A nanobody against an SMI1/KNR4 family protein, one swap at a time

The starting design is a 119-residue nanobody that sits mainly against the beta strands of its target, an SMI1/KNR4 family protein from Actinomycetes. All structures and binding effects here are computed rather than measured, so they may be mistaken.

Target sequence: MLTNGFEQHGQGGPVAAEYYCADSENGDHVDDPSEDSLFMLISDLNDTDNTFVVIQPDEDEPVWFASVAVLDEGGYEVVRRDTNRREHEVSTETAVGHIAGDLTKWLAARAS

Starting nanobody: EVQLVESGGGVVQPGGSLRLSCAASGFTVRESFMSWVRQAPGKGPEWVSSISGRIGVTLYADSVKGRFTISRDNSKNTLYLQMNSLRPEDTALYYCAKEAEDSYDIDYSSQGTLVTVSS

A model of the two together, with the target as the first chain:
């Protein structure tokens, strides 16, 4: 029986826990963000020193990403791009809850 | 008037490096989705790499991952492609392009610069 040196993490597999992450301009980092986490990250954005958040696979050179950036006039620019699936969408949105919900669905399709 | 002027192509041996530049005028690189595209002799165009406008997220084709790096200098309104560990199959005409805002369509492209990798 081993009593030190080797411990297992929780029940989540490596894919679920570290498949993709969100990073804000201010340095906030969230692995495998939930819809609630995305809502909070987007709500923390402002037009001065925390202007965007990026969500992408935890890889050195990802082939897809989503991003949310504050617009000077108010509202948000939302980008969803996946080069392997030839998806490229840029939209202007105002409702943080809708952005977080739509992104959660879009991200779920990347993870499968 | 929109212009894209590239430079930096040439002949290099396998394993070598080249850096391509693409100077833009008539639009702001920082606000645009910019891409490098290549076309090998006798083949159709192949997307190589992109950088998103507002936040600068970078994307790479599988064939160049780990060897090529896209970047930009917003103060010079210039896009770059650093190509390392070059292989003969990287031989192609390389050009930069400004993509349309909400599609993969190309609004403008440069004429291209030839990169030849031969041993």
């Amino acid at each position: 029986m081993l009593t030190n040196g080797f411990e297992q993490h929780g029940q989540g597999g490596p894919v679920a826990a570290e498949y993709y992450c969100a990073d804000s301009e201010n340095g906030d980092h969230v692995d495998d963000p939930s819809e609630d986490s995305l809502f909070m990250l987007i709500s923390d954005l402002n037009d001065t020193d925390n202007t965007f958040v990026v969500i992408q696979p935890d890889e050195d050179e990802p082939v897809w990403f989503a991003s949310v950036a504050v617009l000077d006039e108010g509202g948000y620019e939302v980008v969803r791009r996946d080069t392997n699936r030839r998806e490229h969408e840029v939209s202007t949105e105002t409702a943080v809850g809708h952005i977080a919900g739509d992104l959660t669905k879009w991200l779920a399709a990347r993870a499968s | 008037e929109v212009q894209l002027v590239e430079s930096g192509g040439g002949v290099v041996q396998p394993g070598g490096s080249l850096r391509l530049s693409c100077a833009a005028s008539g639009f702001t690189v920082r606000e645009s989705f910019m891409s490098w595209v290549r076309q090998a002799p006798g083949k159709g165009p192949e997307w190589v790499s992109s950088i998103s406008g507002r936040i600068g997220v970078t994307l790479y084709a599988d064939s160049v991952k780990g060897r090529f790096t896209i970047s930009r200098d917003n103060s010079k309104n210039t896009l770059y492609l650093q190509m390392n560990s070059l292989r003969p199959e990287d031989t192609a005409l390389y050009y930069c392009a400004k993509e349309a805002e909400d599609s993969y369509d190309i609004d403008y492209s440069s004429q291209g610069t030839l990169v030849t990798v031969s041993s």

Residues are numbered sequentially along each chain, not by an antibody scheme. The binder's Phe33, Ser52, Val57 and Leu59 gather around the target's Phe65, while its Ile55 rests on target Phe52, Val54 and Ser67. Binder Tyr104 lies against target Arg81, Arg86, Glu87 and His88. Salt bridges link binder Glu99 to target Arg81 and binder Arg54 to target Glu77.

Each design makes one swap in the parent sequence, meaning the best binder sequence so far.

With Glu101Arg, predicted affinity for the target increases. The original glutamate only brushes the target's His88 and Val90, whereas the arginine forms a salt bridge with target Glu77. Reversing the charge probably helps by giving an underused position a long, positive side chain that can reach an acidic partner. This design becomes the parent sequence.

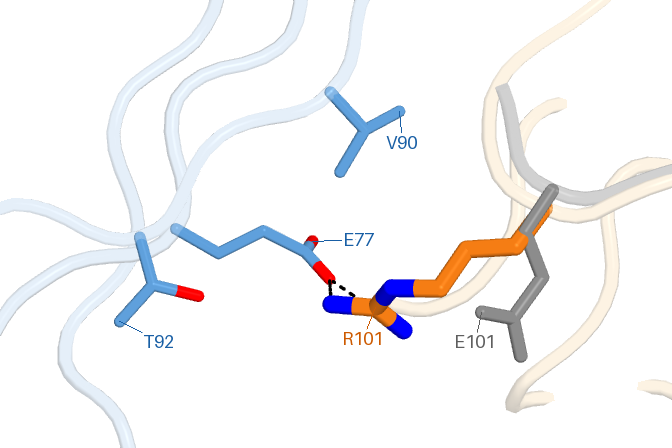
Glu101Arg, with the old side chain in gray, the new one in orange, and target Glu77, Val90 and Thr92 in blue. These views use one predicted model apiece and draw its polar contacts as dashes; some don't hold up in repeat predictions, and the text doesn't count them.

For Asp102Leu, computed affinity is lower than that of the parent sequence. The aspartate rests against target Val90, which might seem a natural partner for a hydrophobic leucine. But the variant has no reliably modelled position on the target, so there are no new contacts to explain the loss. Asp102 stays.

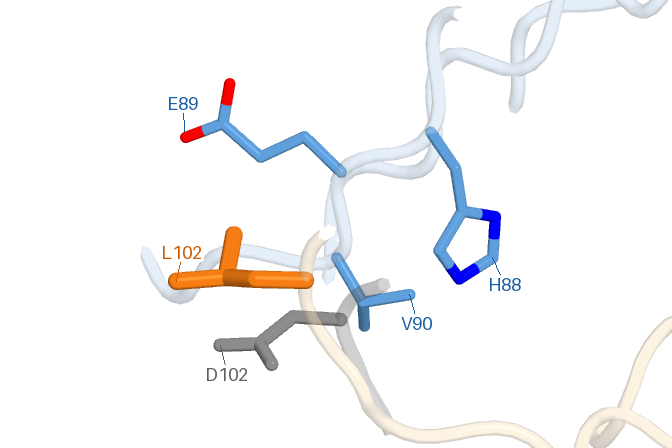
Asp102Leu beside target His88, Glu89 and Val90.

Modelling Tyr104Phe suggests essentially unchanged binding. Removing the hydroxyl costs a hydrogen bond to target Arg81, but the ring still lies against target Arg81, Arg86, Glu87 and His88 and now meets Thr83 too. Binder Leu59 also picks up target Trp64. Either the hydroxyl matters little or the extra packing makes up for it. The swap is not kept.

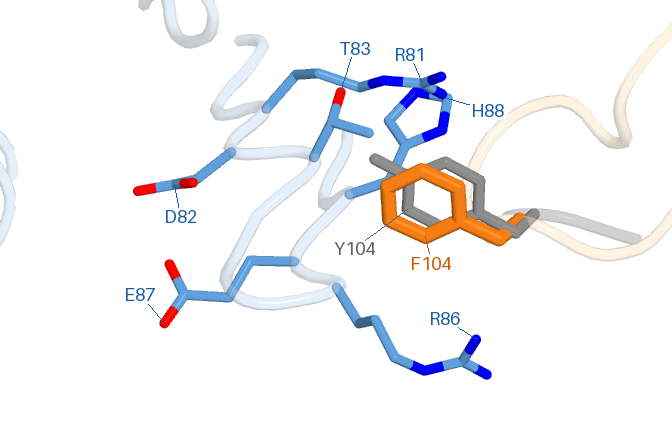
Tyr104Phe among target Arg81, Thr83, Arg86, Glu87 and His88.

After Arg54Leu, the binder is expected to roughly match the parent sequence in affinity. Although Arg54 forms a salt bridge in the starting design, it only grazes target Asp72 and Glu77 now that binder Arg101 pairs with Glu77. Leucine simply leans against that glutamate. The charge at position 54 appears dispensable in this setting, but with nothing gained, the arginine remains.

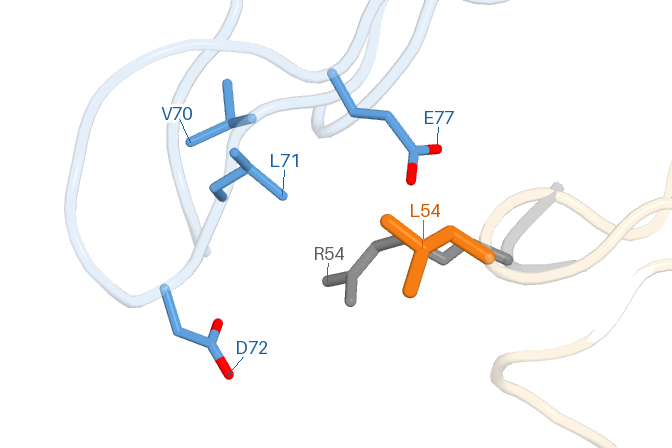
Arg54Leu near target Val70, Leu71, Asp72 and Glu77.

The Leu59Val design is predicted to bind far more weakly than the parent sequence. Leucine contacts the target's Val63, Phe65 and Arg81, in the middle of the interface, and with valine no dependable complex emerges. Valine is one carbon shorter and branches closer to the backbone, so it may be unable to span those residues. Leu59 is retained.

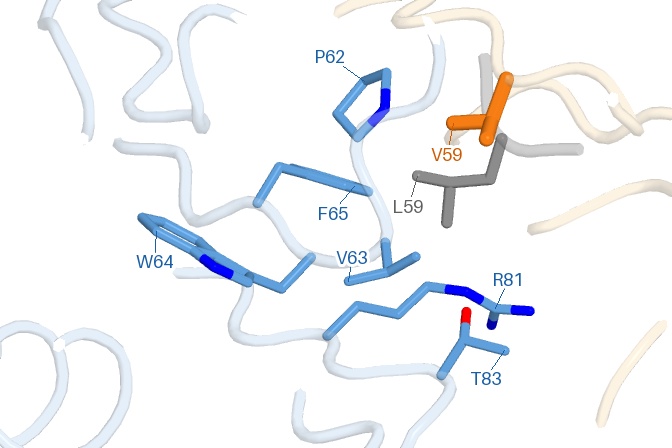
Leu59Val with target Val63, Trp64, Phe65, Arg81 and Thr83.

With Ile55Leu, predicted affinity falls sharply. Isoleucine sits on a hydrophobic patch formed by target Phe52 and Val54, while the leucine variant cannot be placed with confidence. The two side chains share the same atoms and differ in where they branch, which suggests that the fit depends on shape. The swap is dropped.

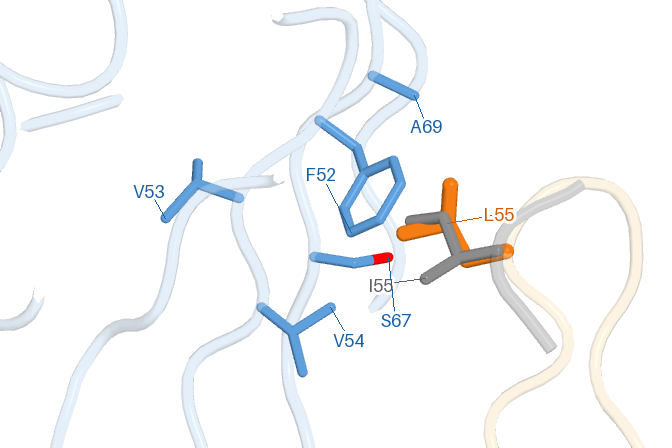
Ile55Leu near target Phe52, Val54, Ser67 and Ala69.

For Leu59Phe, modelled affinity is lower than the parent sequence's. How this variant sits is uncertain, so the fate of leucine's contacts with target Val63, Phe65 and Arg81 is unknown. A rigid ring may be too bulky here. The penalty is milder than with valine, but together the two swaps point to a space that suits leucine's size and shape, and leucine stays.

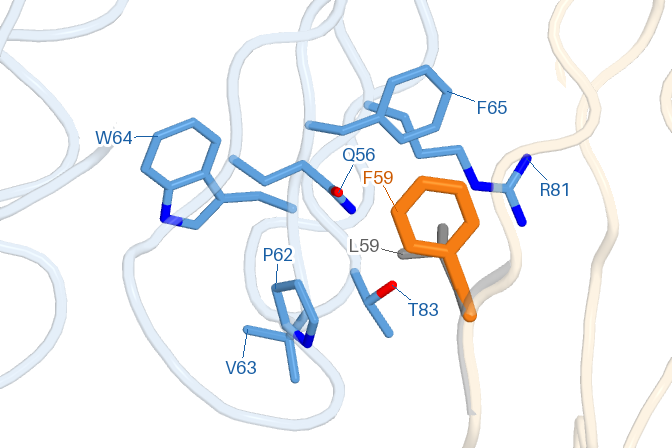
Leu59Phe laid onto the earlier design's pose, with target Gln56, Val63, Phe65 and Arg81.

The calculation for Phe33Ile suggests much poorer binding. The phenylalanine touches target Phe65, Arg81 and His88, all of which have flat groups that can pack well against an aromatic ring. The isoleucine design finds no convincing position on the target, plausibly because a smaller, branched side chain cannot supply that broad face. It is set aside.

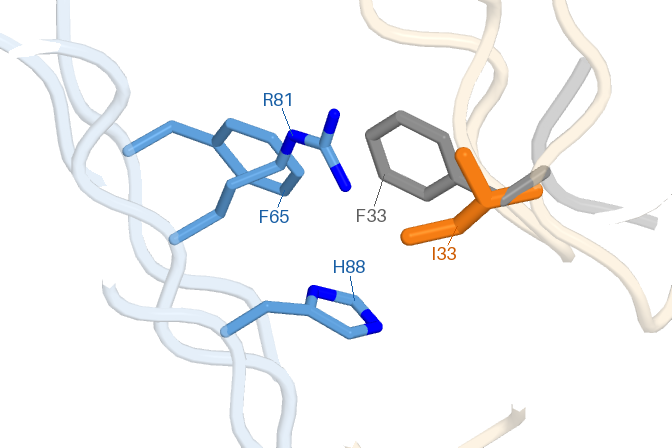
Phe33Ile with target Phe65, Arg81 and His88.

After Asp102Arg, the binder is expected to lose affinity relative to the parent sequence. The arginine trades contact with target Val90 for packing and a salt bridge with target Glu89. The backbone of binder Ala100 gains a hydrogen bond to target His88, binder Arg101 and target Val90 bond backbone to backbone, and binder Arg54 settles against target Glu77. These contacts look favorable and do not explain the loss, a reminder that a busier interface need not be a better one. The parent sequence keeps its aspartate.

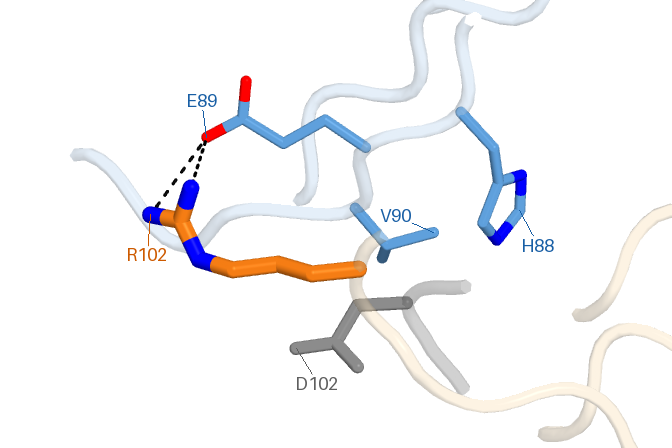
Asp102Arg beside target His88, Glu89 and Val90.

The Tyr104Trp design is predicted to bind more tightly than the parent sequence. Tryptophan gives up tyrosine's hydrogen bond to target Arg81 but makes one to the backbone of target Glu87. It keeps the packing against target Arg81, Arg86, Glu87 and His88 and adds Thr83, which binder Leu59 now touches as well. Phenylalanine also reaches Thr83 without any benefit, so the larger ring and its hydrogen-bonding NH are likelier sources of the gain. Trp104 joins Arg101 in the parent sequence.

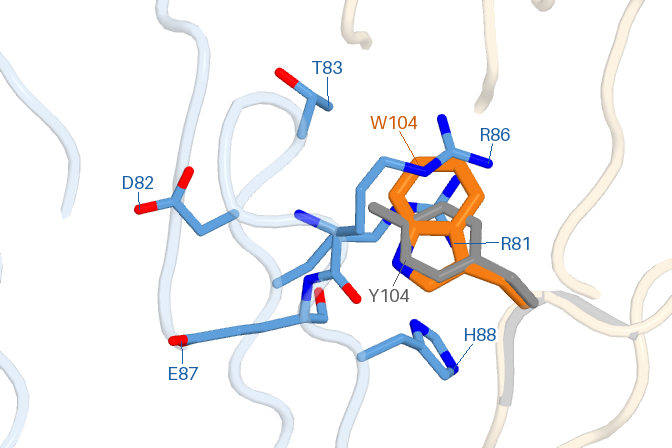
Tyr104Trp among target Arg81, Thr83, Arg86, Glu87 and His88.

When Ile55Leu is made in this new parent sequence, predicted affinity again drops steeply. Isoleucine still rests on target Phe52 and Val54, and the leucine version still yields no trustworthy arrangement. An improvement elsewhere in the interface apparently cannot compensate, and Ile55 stays.

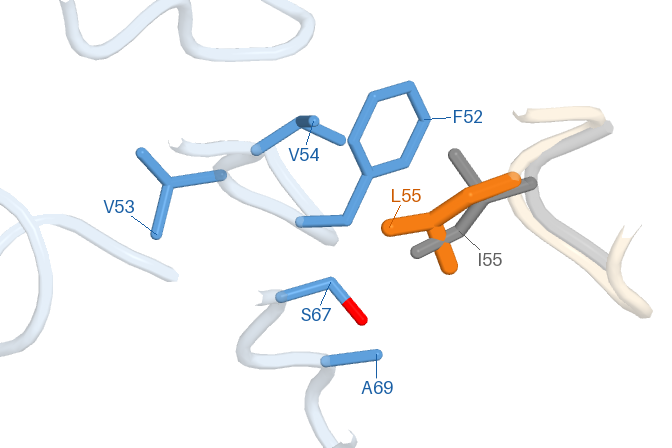
Ile55Leu with target Phe52, Val54, Ser67 and Ala69.

For Ile55Tyr, computed affinity is far below that of the parent sequence. A large ring with a polar tip replaces the compact side chain on target Phe52 and Val54, and the binder's placement becomes uncertain. Since both leucine and tyrosine fare badly, this position may depend on isoleucine's branching next to the backbone. The swap is discarded.

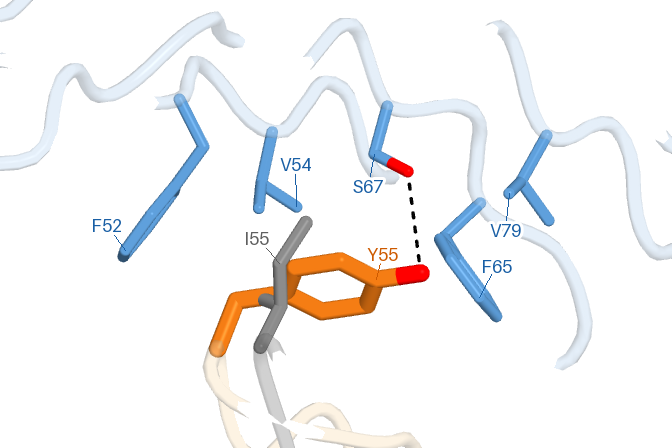
Ile55Tyr near target Phe52, Val54, Phe65, Ser67 and Val79.

Modelling Phe33Trp suggests better binding to the target. Tryptophan preserves the contacts with target Phe65, Arg81 and His88 and extends to Val79. It seems to keep the flat aromatic face that isoleucine lacks while covering more hydrophobic surface on the target's strands. Trp33 is carried forward with Arg101 and Trp104.

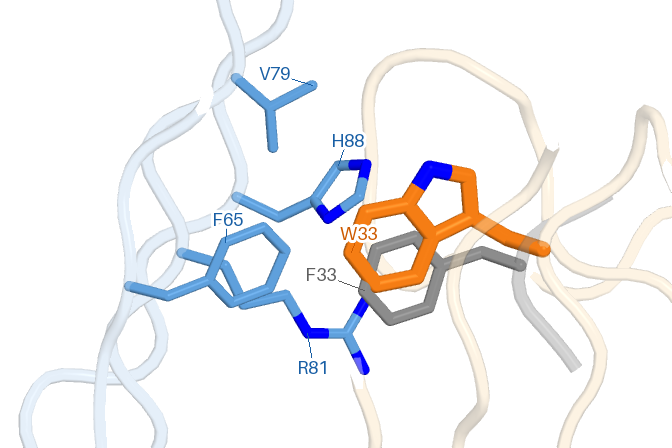
Phe33Trp with target Phe65, Val79, Arg81 and His88.

After Gly53Ala, the binder is expected to gain affinity over the parent sequence. Neither residue makes lasting contact with the target, and binder Ile55 actually loses touch with target Val54, so the contacts do not account for the result. One possibility is that alanine, which allows fewer backbone conformations than glycine, steadies the loop in a shape suited to binding. Ala53 enters the parent sequence.

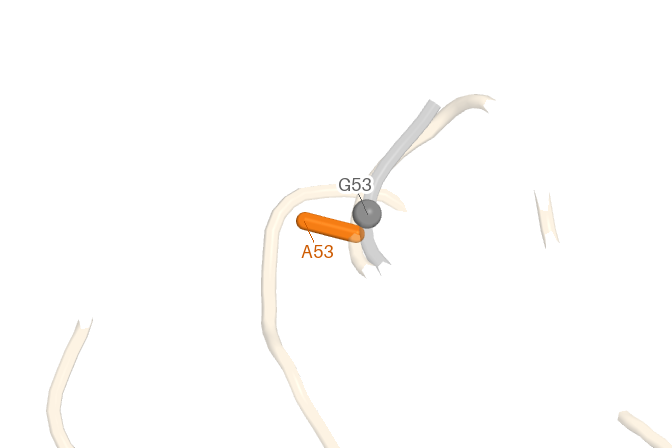
Gly53Ala, with no target residue close enough to be drawn.

The Asp102Tyr design is predicted to bind about as well as the parent sequence. The aspartate now only skims target His88 and Val90, and tyrosine makes fuller contact with Val90 to no clear advantage. A negative charge does not appear essential here, but the swap is not adopted.

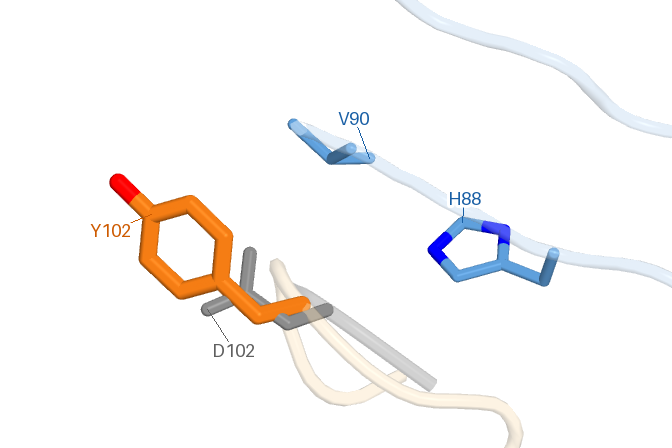
Asp102Tyr beside target His88 and Val90.

With Trp33His, predicted affinity decreases. Histidine holds on to target His88 but loses Phe65, Val79 and Arg81. Elsewhere, binder Trp104 gains contact with target Asp82, and binder Tyr60 parts from target Glu61. The smaller, more polar ring probably covers too little of the patch, so being aromatic seems not to be enough. Trp33 stays.

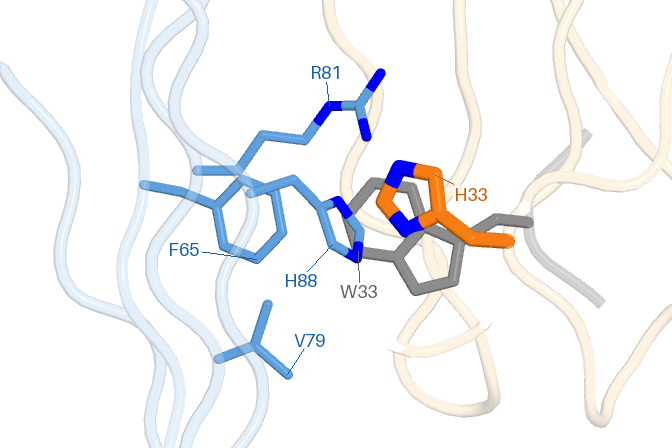
Trp33His with target Phe65, Val79, Arg81 and His88.

For Asp102Glu, computed affinity is similar to the parent sequence's. Glutamate keeps the charge and adds one carbon, yet like aspartate it only brushes target His88 and Val90. The contact between binder Tyr60 and target Glu61 disappears at no evident cost. The extra reach seems to find nothing useful, and Asp102 remains.

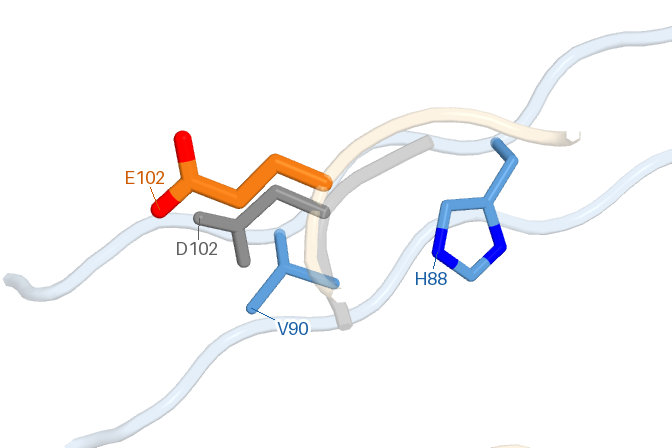
Asp102Glu beside target His88 and Val90.

The best design overall combines Phe33Trp, Gly53Ala, Glu101Arg and Tyr104Trp. It is predicted to bind far better than the starting nanobody, and its interface is modelled with confidence.

Final nanobody: EVQLVESGGGVVQPGGSLRLSCAASGFTVRESWMSWVRQAPGKGPEWVSSISARIGVTLYADSVKGRFTISRDNSKNTLYLQMNSLRPEDTALYYCAKEARDSWDIDYSSQGTLVTVSS

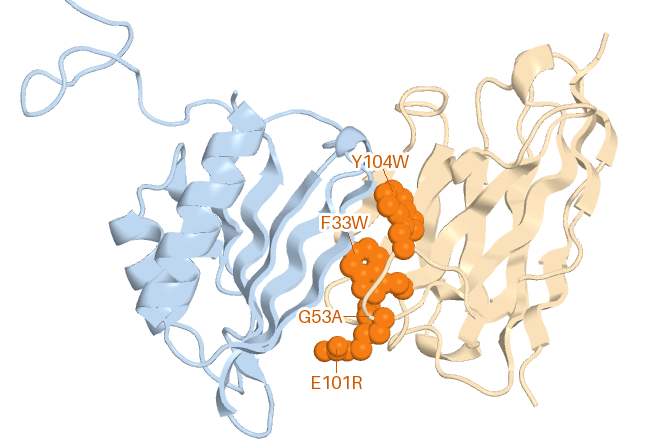
The whole final complex, with the target in pale blue, the binder in pale orange, and the side chains that differ from the start as orange spheres.

The predictions favor a binder that covers the target's strands around Phe65, Arg81 and His88 with large aromatic side chains. Tryptophan is the best residue tried at binder position 33, where it also reaches target Val79, and at 104, where in the final complex it lies against target Arg81, Thr83 and Arg86. Its earlier hydrogen bond to target Glu87 is not seen in that complex, so packing looks like the more consistent feature. The aliphatic contacts appear to need a particular shape: leucine at binder position 59, against target Val63, Trp64, Phe65, Arg81 and Thr83, and isoleucine at 55, against target Phe52.

Around this core, the predictions favor arginine at binder position 101 to pair with target Glu77, and alanine over glycine at 53. The final model also has salt bridges from binder Glu99 to target Arg81, which no swap tests, and from binder Arg54 to target Glu77, though leucine does about as well at 54 in an earlier parent sequence. Binder position 102 offers no predicted gain, tolerating tyrosine and glutamate but doing worse with leucine or arginine. The main things to avoid are smaller side chains at 33 and changes of shape at 55 or 59, where even a conservative swap can bring a large predicted loss in binding.